The target is a Bacillaceae group 2 family glycosyl transferase, possibly a single domain of it: MKTRIERTEEVVDQLPLVSVLIPTYNRPRFFEEALCSVLEQTYPNIEIIVGDDSTNDETEKVLQKYLCDHSNIIYIKNSSTLGQFENALMLFHEANGEYINFFNG

The starting binder is a nanobody, numbered sequentially along its chain: QVQLQESGGGLVQPGGSLRLSCAASGDVSNAALLGWYRQSPGKQRELVATITGSGKAFHVYSVKGRFTISRENAKNAWYLQMNSLKPEDTGVYYCHAAFNEDNESWGQGTQVTVSS

Modelled complex:
Amino acid sequence: MKTRIERTEEVVDQLPLVSVLIPTYNRPRFFEEALCSVLEQTYPNIEIIVGDDSTNDETEKVLQKYLCDHSNIIYIKNSSTLGQFENALMLFHEANGEYINFFNG
Amino acid sequence: QVQLQESGGGLVQPGGSLRLSCAASGDVSNAALLGWYRQSPGKQRELVATITGSGKAFHVYSVKGRFTISRENAKNAWYLQMNSLKPEDTGVYYCHAAFNEDNESWGQGTQVTVSS
Repeated sequence: MKTRIERTEEVVDQLPLVSVLIPTYNRPRFFEEALCSVLEQTYPNIEIIVGDDSTNDETEKVLQKYLCDHSNIIYIKNSSTLGQFENALMLFHEANGEYINFFNG
Repeated sequence: QVQLQESGGGLVQPGGSLRLSCAASGDVSNAALLGWYRQSPGKQRELVATITGSGKAFHVYSVKGRFTISRENAKNAWYLQMNSLKPEDTGVYYCHAAFNEDNESWGQGTQVTVSS
């Protein structure tokens, strides 16, 4: 089952949308490091799409610390582990940006 | 598995252009991903651009407005047009084709050097 947290505020529309794709699997600490690296970027028009292939909810728990201040995060928890290839392909299909950046978490 | 061969690399001045070509030994029309990656000295191989099975093309932000991936199904080939080249684009460029998690192929790489 996939859960999408909708973006609730408008970002600067004059710049092209960049989709930052973060696949992750049972690595909540590496995921947080990747996410923080992305959040340090100053480009305003981004969507962050997390593809969580994990077998538990630890990545989701880590993400909760950031949701209050970052409405542009889209979290997708795969209902069963897809594997690295299929998880990445899912993220490409979910991306809405004109451009992408791929950050392994 | 298909075999892939890159061509079109070389030495070019900043601001110049190159067109990379990838030729596949067999049919790639049903590939899930066709792509270009690059590896700079001392760094890991990174995605530059990809075309999905549905035909949608993606480019990483660092090449925004400068690089364009395209494909030519009839020739089992895809391309990377590289304009406005910068020294940071220097590296070995690899083409990539993936049909599923157990069936993917890489080229041997072509050197791109951007230097004055």

Nothing here is measured in a lab: every structure and outcome is a computed prediction.

## Variant 1: S54D+E104Q

Looking at S54D+E104Q, the predicted binding verdict is favorable. Neither Ser54 in the binder's CDR2 nor Glu104 in CDR3 has a steady target contact. Their replacements both reach the target: Asp54 brushes His93, and Gln104 rests against Phe85. An uncharged amide may suit an aromatic neighbor better than a carboxylate does, though either substitution could account for the gain. This variant becomes the parent sequence.

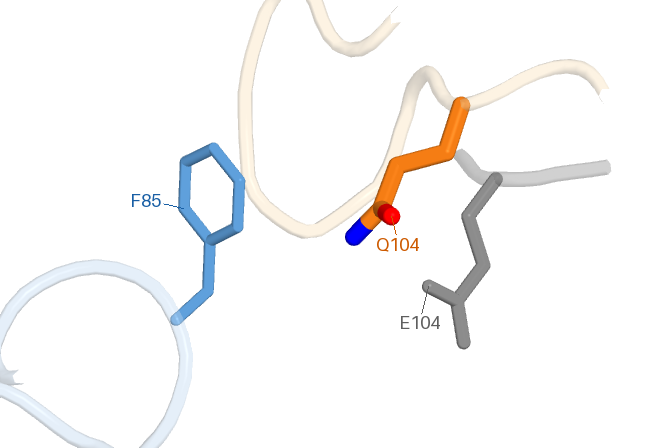
E104Q beside target Phe85, with the old side chain gray, the new one orange and target residues blue. Here and below, any dashes link polar atoms that lie close in one sampled model; the description keeps to bonds found in a majority of the models.

## Variant 2: L33V+T50F

In the L33V+T50F variant, the binder's predicted hold on the target is far weaker, and no reliable binding pose emerges. In the parent sequence, Leu33 of CDR1 lies against the target's hydrophobic, helical Phe85, Leu89 and Phe92, while Thr50 of CDR2 also meets Phe92. Valine shortens one side chain and phenylalanine greatly enlarges the other, so a gap, crowding or both could be responsible. Neither substitution is kept.

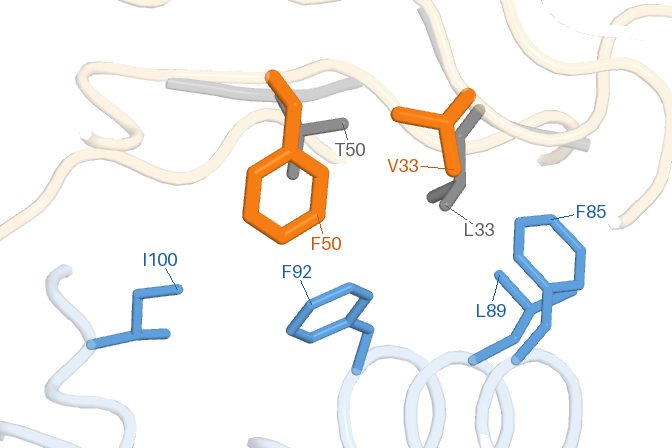
L33V+T50F with target Phe85, Leu89, Phe92 and Ile100.

## Variant 3: L33I+A57M

If we introduce L33I+A57M, we see essentially steady predicted binding. The binder's Ile33 reaches the same target residues as leucine, Phe85, Leu89 and Phe92, consistent with its equal size and hydrophobic character. In CDR2, Met57 gives up alanine's faint contact with target Glu98. The binder's Lys56 loses a hydrogen bond to the backbone of target Ala95, while its Tyr61 gains contact with target Tyr99. The parent sequence stays.

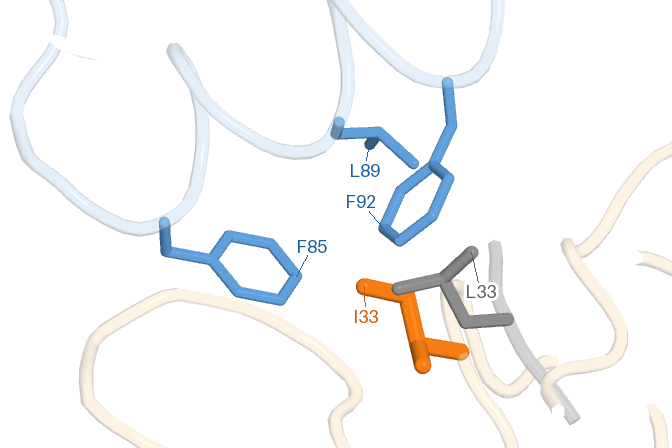
L33I with target Phe85, Leu89 and Phe92.

## Variant 4: L33V+E101F

Looking at L33V+E101F, the computed verdict is strongly unfavorable. The binder's Leu33 and its CDR3 residue Glu101 both normally contact target Phe85, and the variant cannot be placed on the target with confidence. Another aromatic ring might seem a good partner for Phe85, but it does not work in this combination. Since both failures so far contain Val33, the effect of Phe101 itself is uncertain. The pair is dropped.

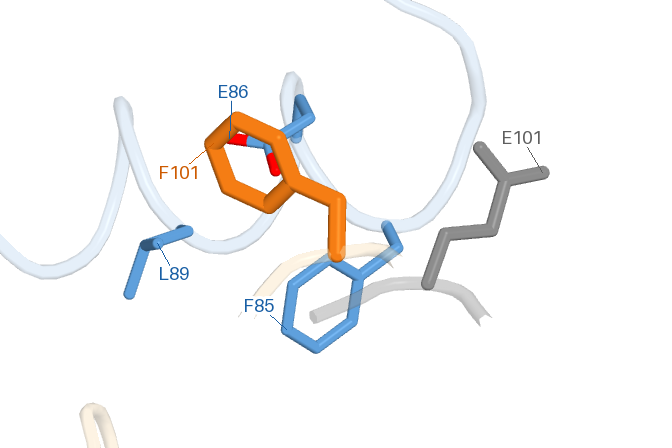
E101F, laid onto the parent sequence's pose, with target Phe85, Glu86 and Leu89.

## Variant 5: L33I+N100E

In the L33I+N100E variant, the modelled hold is much weaker. The binder's Ile33 again preserves leucine's contacts. In CDR3, Asn100 only grazes target Phe85, whereas Glu100 also approaches target Glu86, bringing like charges together. Binder Glu101 loses target Phe85 and binder Phe58 loses target Ala95, although Thr52 and Tyr61 gain contacts with the target's Leu89 and Tyr99, respectively.

Because Ile33 is tolerated alongside Met57, suspicion falls on Glu100, perhaps through charge repulsion that shifts the loop. The parent sequence is retained.

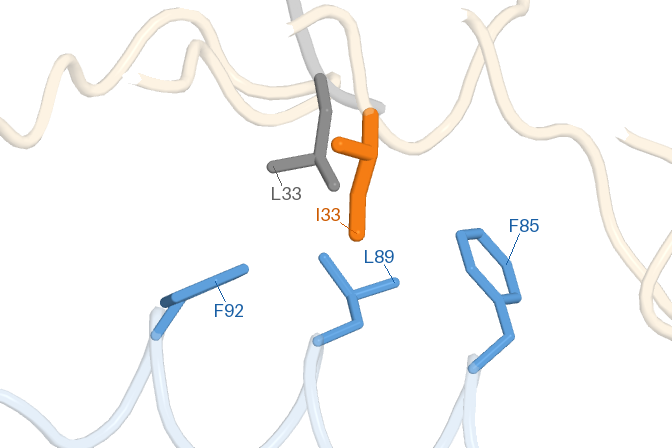
L33I with target Phe85, Leu89 and Phe92.

## Variant 6: L33S+F58N

If we introduce L33S+F58N, the prediction is looser binding. The binder's Ser33 only skims target Phe85 and Leu89 and no longer reaches Phe92. In CDR2, Phe58 spans the target's Phe92, Ala95 and Ile100, but Asn58 retains just Ile100. Binder Gln104 also loses target Phe85.

Small polar side chains probably cover this hydrophobic surface poorly. New contacts from the binder's Thr52 and Tyr61, and a hydrogen bond from its Asp54 to target His93, do not compensate, and the variant is discarded. Still, a pose survives with serine, so shortening residue 33 cannot by itself explain the Val33 failures.

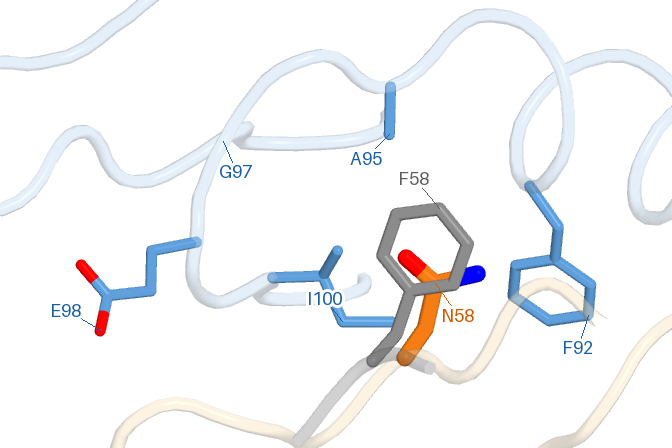
F58N with target Phe92, Ala95, Gly97, Glu98 and Ile100.

## Variant 7: D54K+E101D

Looking at D54K+E101D, the predicted verdict is sharply unfavorable, with no dependable pose. Lysine reverses the charge of binder residue 54, which sits beside target His93. Aspartate keeps the charge of binder Glu101 but shortens its reach beside target Phe85. Either change could disturb the interface, and there are no trustworthy new contacts to distinguish them. Neither is carried forward.

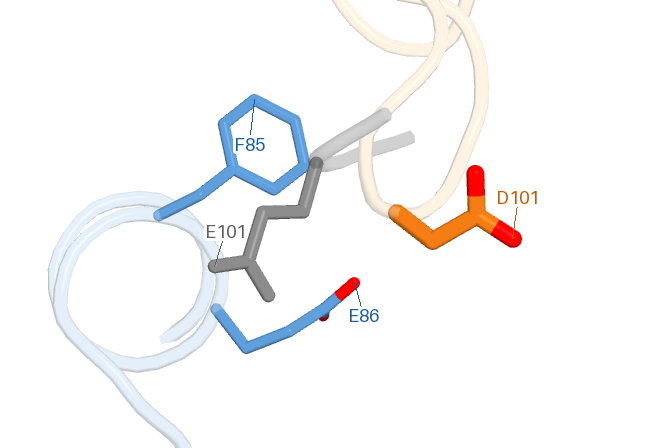
E101D, laid onto the parent sequence's pose, with target Phe85 and Glu86.

## Variant 8: V28I

In the V28I variant, the predicted hold is about the same. This CDR1 position makes no consistent target contact as either valine or isoleucine, so the extra carbon apparently has nothing to bury against. The parent sequence keeps Val28.

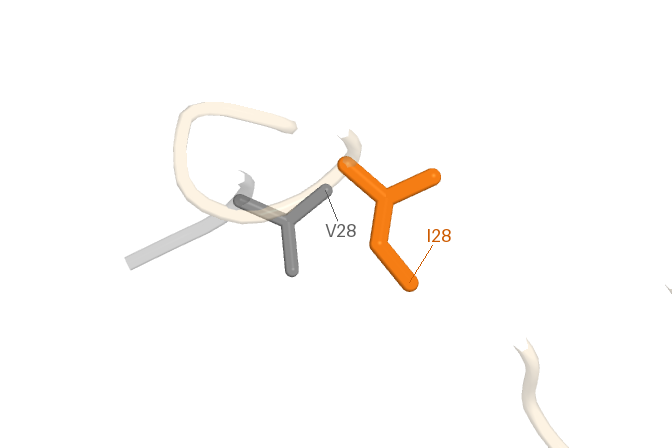
V28I, with no target residue close enough to draw.

## Variant 9: H59G

If we introduce H59G, computed binding stays roughly level. The binder's His59, in CDR2, leans on target Tyr99 and forms a backbone-to-backbone hydrogen bond with Ile100 in a target strand. Glycine loses the Tyr99 contact but keeps that bond, which needs no side chain.

Elsewhere, the binder's Asp54 and Lys56 gain hydrogen bonds to target His93, its Tyr61 meets target Tyr99, and its Lys64 leaves target Pro16. The histidine ring appears dispensable, but removing it brings no clear benefit, so His59 stays.

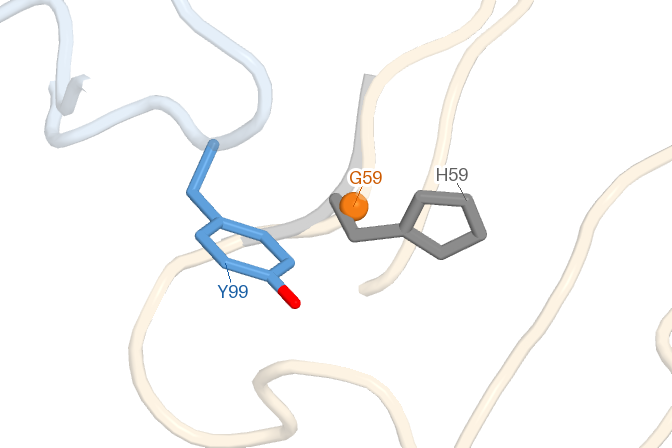
H59G with target Tyr99.

## Variant 10: E101R+Q104T

Looking at E101R+Q104T, the modelled verdict is heavily unfavorable, and the binder finds no convincing placement. Both original CDR3 side chains lie against target Phe85. Arginine adds length and reverses the charge, while threonine is shorter than glutamine and branches close to the backbone. Every replacement of binder Glu101 so far accompanies a lost pose, suggesting that glutamate fits specifically, though each comes with a second substitution. The parent sequence stands.

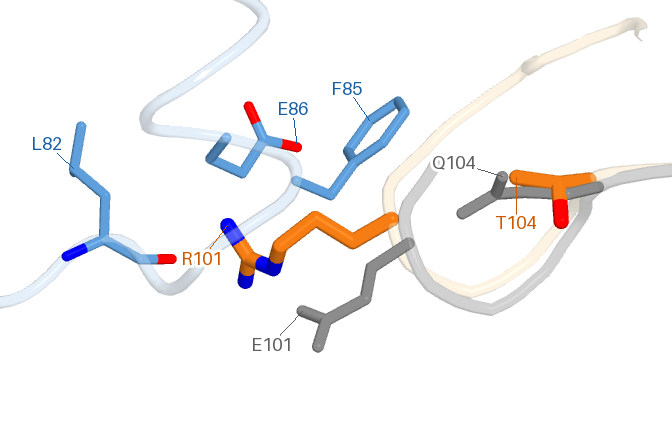
E101R+Q104T, laid onto the parent sequence's pose, with target Leu82, Phe85 and Glu86.

## Variant 11: T52V+A98L

In the T52V+A98L variant, the binder's expected hold is weaker. In CDR2, Val52 makes fuller contact with target Phe92 and His93 than threonine does. In CDR3, Leu98 meets target Phe85 just as alanine does, but binder Glu101 loses its contact with that ring. Binder Tyr61 again picks up target Tyr99, a change seen in neutral and weaker variants alike.

The bulkier leucine may crowd Glu101 away from Phe85, although Val52 could also contribute to the decline. Both substitutions are set aside.

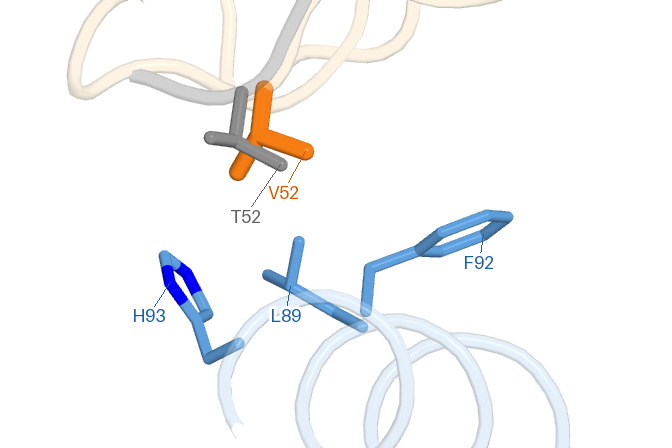
T52V with target Leu89, Phe92 and His93.

## Variant 12: D54E

If we introduce D54E, we see little change in predicted binding. The longer Glu54 turns the binder's light contact with target His93 into a hydrogen bond. Such a bond may add little if it merely replaces bonds to water. Asp54 remains in the parent sequence.

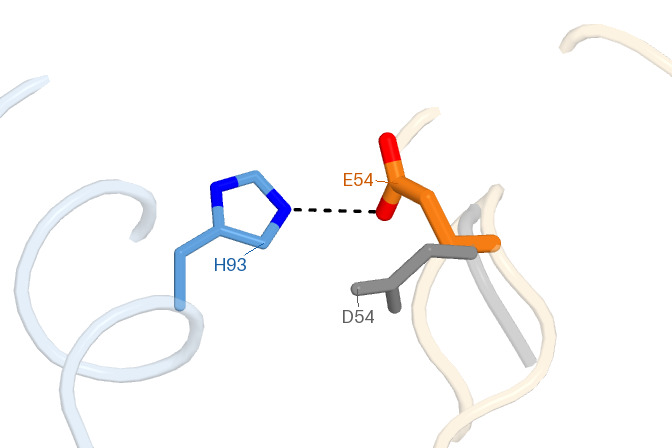
D54E with target His93.

## Variant 13: K56R+F99W

Looking at K56R+F99W, the computed verdict is favorable. In CDR2, Arg56 preserves lysine's hydrogen bond to the backbone of Ala95 in a target loop. In CDR3, the binder's Phe99 has no stable target contact, while the larger Trp99 just reaches target Phe85. Binder Tyr61 also gains target Tyr99.

Arginine offers more hydrogen bond donors and tryptophan more aromatic surface, but these modest contact changes do not reveal which matters. Both enter the parent sequence.

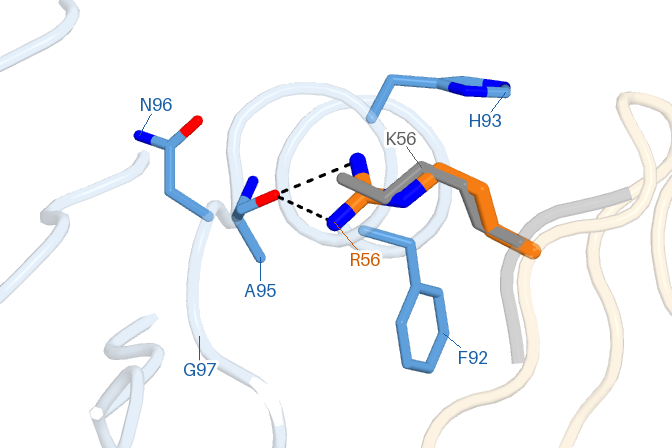
K56R with target Phe92, His93, Ala95, Asn96 and Gly97.

## Variant 14: L33T+A98N

In the L33T+A98N variant, the predicted hold is far weaker, leaving no credible pose. The binder's Leu33 and Ala98 both present nonpolar side chains to target Phe85, with Leu33 extending to Leu89 and Phe92. Threonine and asparagine put polar groups at these positions, and asparagine also adds bulk. Poor chemical matching and crowding are both plausible causes. The parent sequence is unchanged.

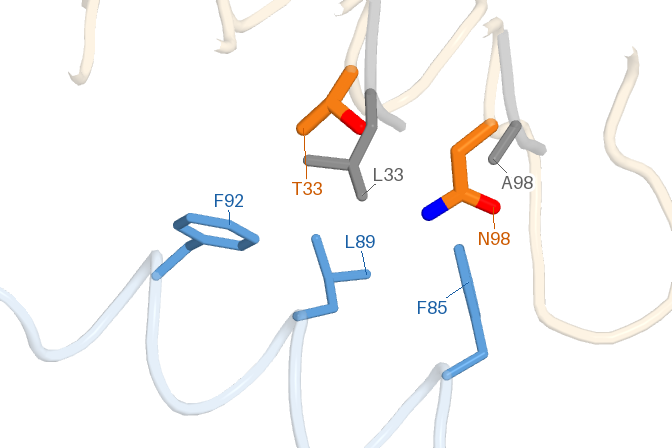
L33T+A98N, laid onto the parent sequence's pose, with target Phe85, Leu89 and Phe92.

## Variant 15: A98G

If we introduce A98G, the prediction is tighter binding. Without alanine's methyl group, binder residue 98 makes only slight contact with target Phe85, yet other binder residues engage more. Ala32 settles against that ring, Thr52 presses on target His93, and Glu101 gains a hydrogen bond to the backbone of target Gln84.

This single substitution isolates the benefit. Extra room or backbone flexibility probably lets the loops seat more closely, which also fits the poorer results with the larger Leu98 and Asn98. Gly98 joins the parent sequence.

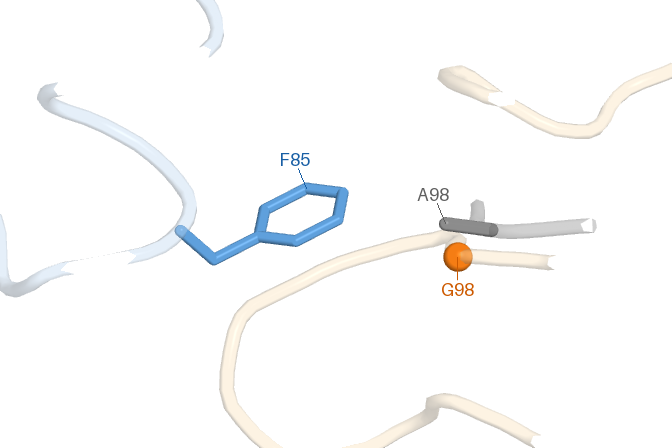
A98G with target Phe85.

## Variant 16: D102E

Looking at D102E, the predicted verdict is neutral. Although it neighbors Glu101 in the binder's CDR3, residue 102 has no lasting target contact with either acidic side chain. The substitution is not kept.

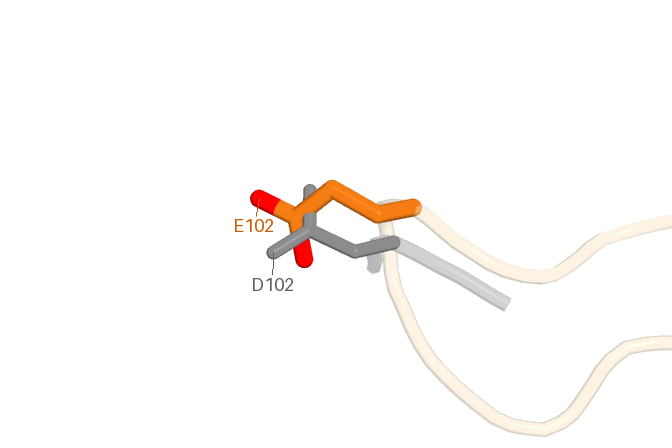
D102E, with no target residue near enough to show.

## The resulting design

The best design is variant 15, which carries S54D+K56R+A98G+F99W+E104Q. It has a confidently modelled interface and is predicted to bind far better than the starting nanobody.

Its sequence is: QVQLQESGGGLVQPGGSLRLSCAASGDVSNAALLGWYRQSPGKQRELVATITGDGRAFHVYSVKGRFTISRENAKNAWYLQMNSLKPEDTGVYYCHAGWNEDNQSWGQGTQVTVSS

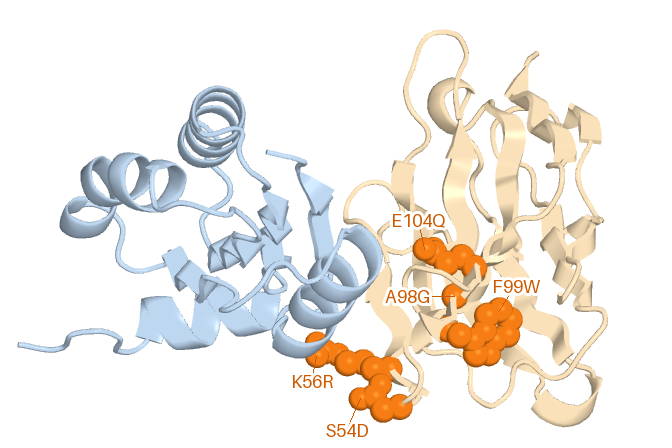
The whole final complex, with the target pale blue, the binder pale orange and side chains that differ from the start as orange spheres.

## What this target wants from a binder

The predictions favor hydrophobic coverage of the target's Phe85, Leu89 and Phe92. The binder supplies it with leucine at 33, where isoleucine can be tolerated, and an aromatic ring at 58, supported by Ala32, Leu47, Thr50 and Thr52. Around target Phe85, they favor glycine at binder position 98 and retaining Glu101, which hydrogen bonds to the backbone of target Gln84 and Phe85. Trp99 and Gln104 suit this region too, although each arrives paired with another substitution.

Farther along, the binder's Arg56 hydrogen bonds to the backbone of target Ala95 and Gly97, and either acidic residue serves at 54, beside target His93. Binder residues 59 and 61 pair with the backbone of target Ile100, an interaction that survives without a side chain at 59. The framework adds Tyr61 against the target's Val18, Tyr43 and Tyr99, and Lys64 against its Pro16 and Tyr99.

With the caution that all the losses come from paired substitutions, the predictions argue against small or polar binder residues at 33 and 58, added bulk at 50 or 98, lysine at 54, a negative charge at 100 near target Glu86, and replacing Glu101. Conservative changes at positions that do not reach the target, such as 28 and 102, offer no predicted gain.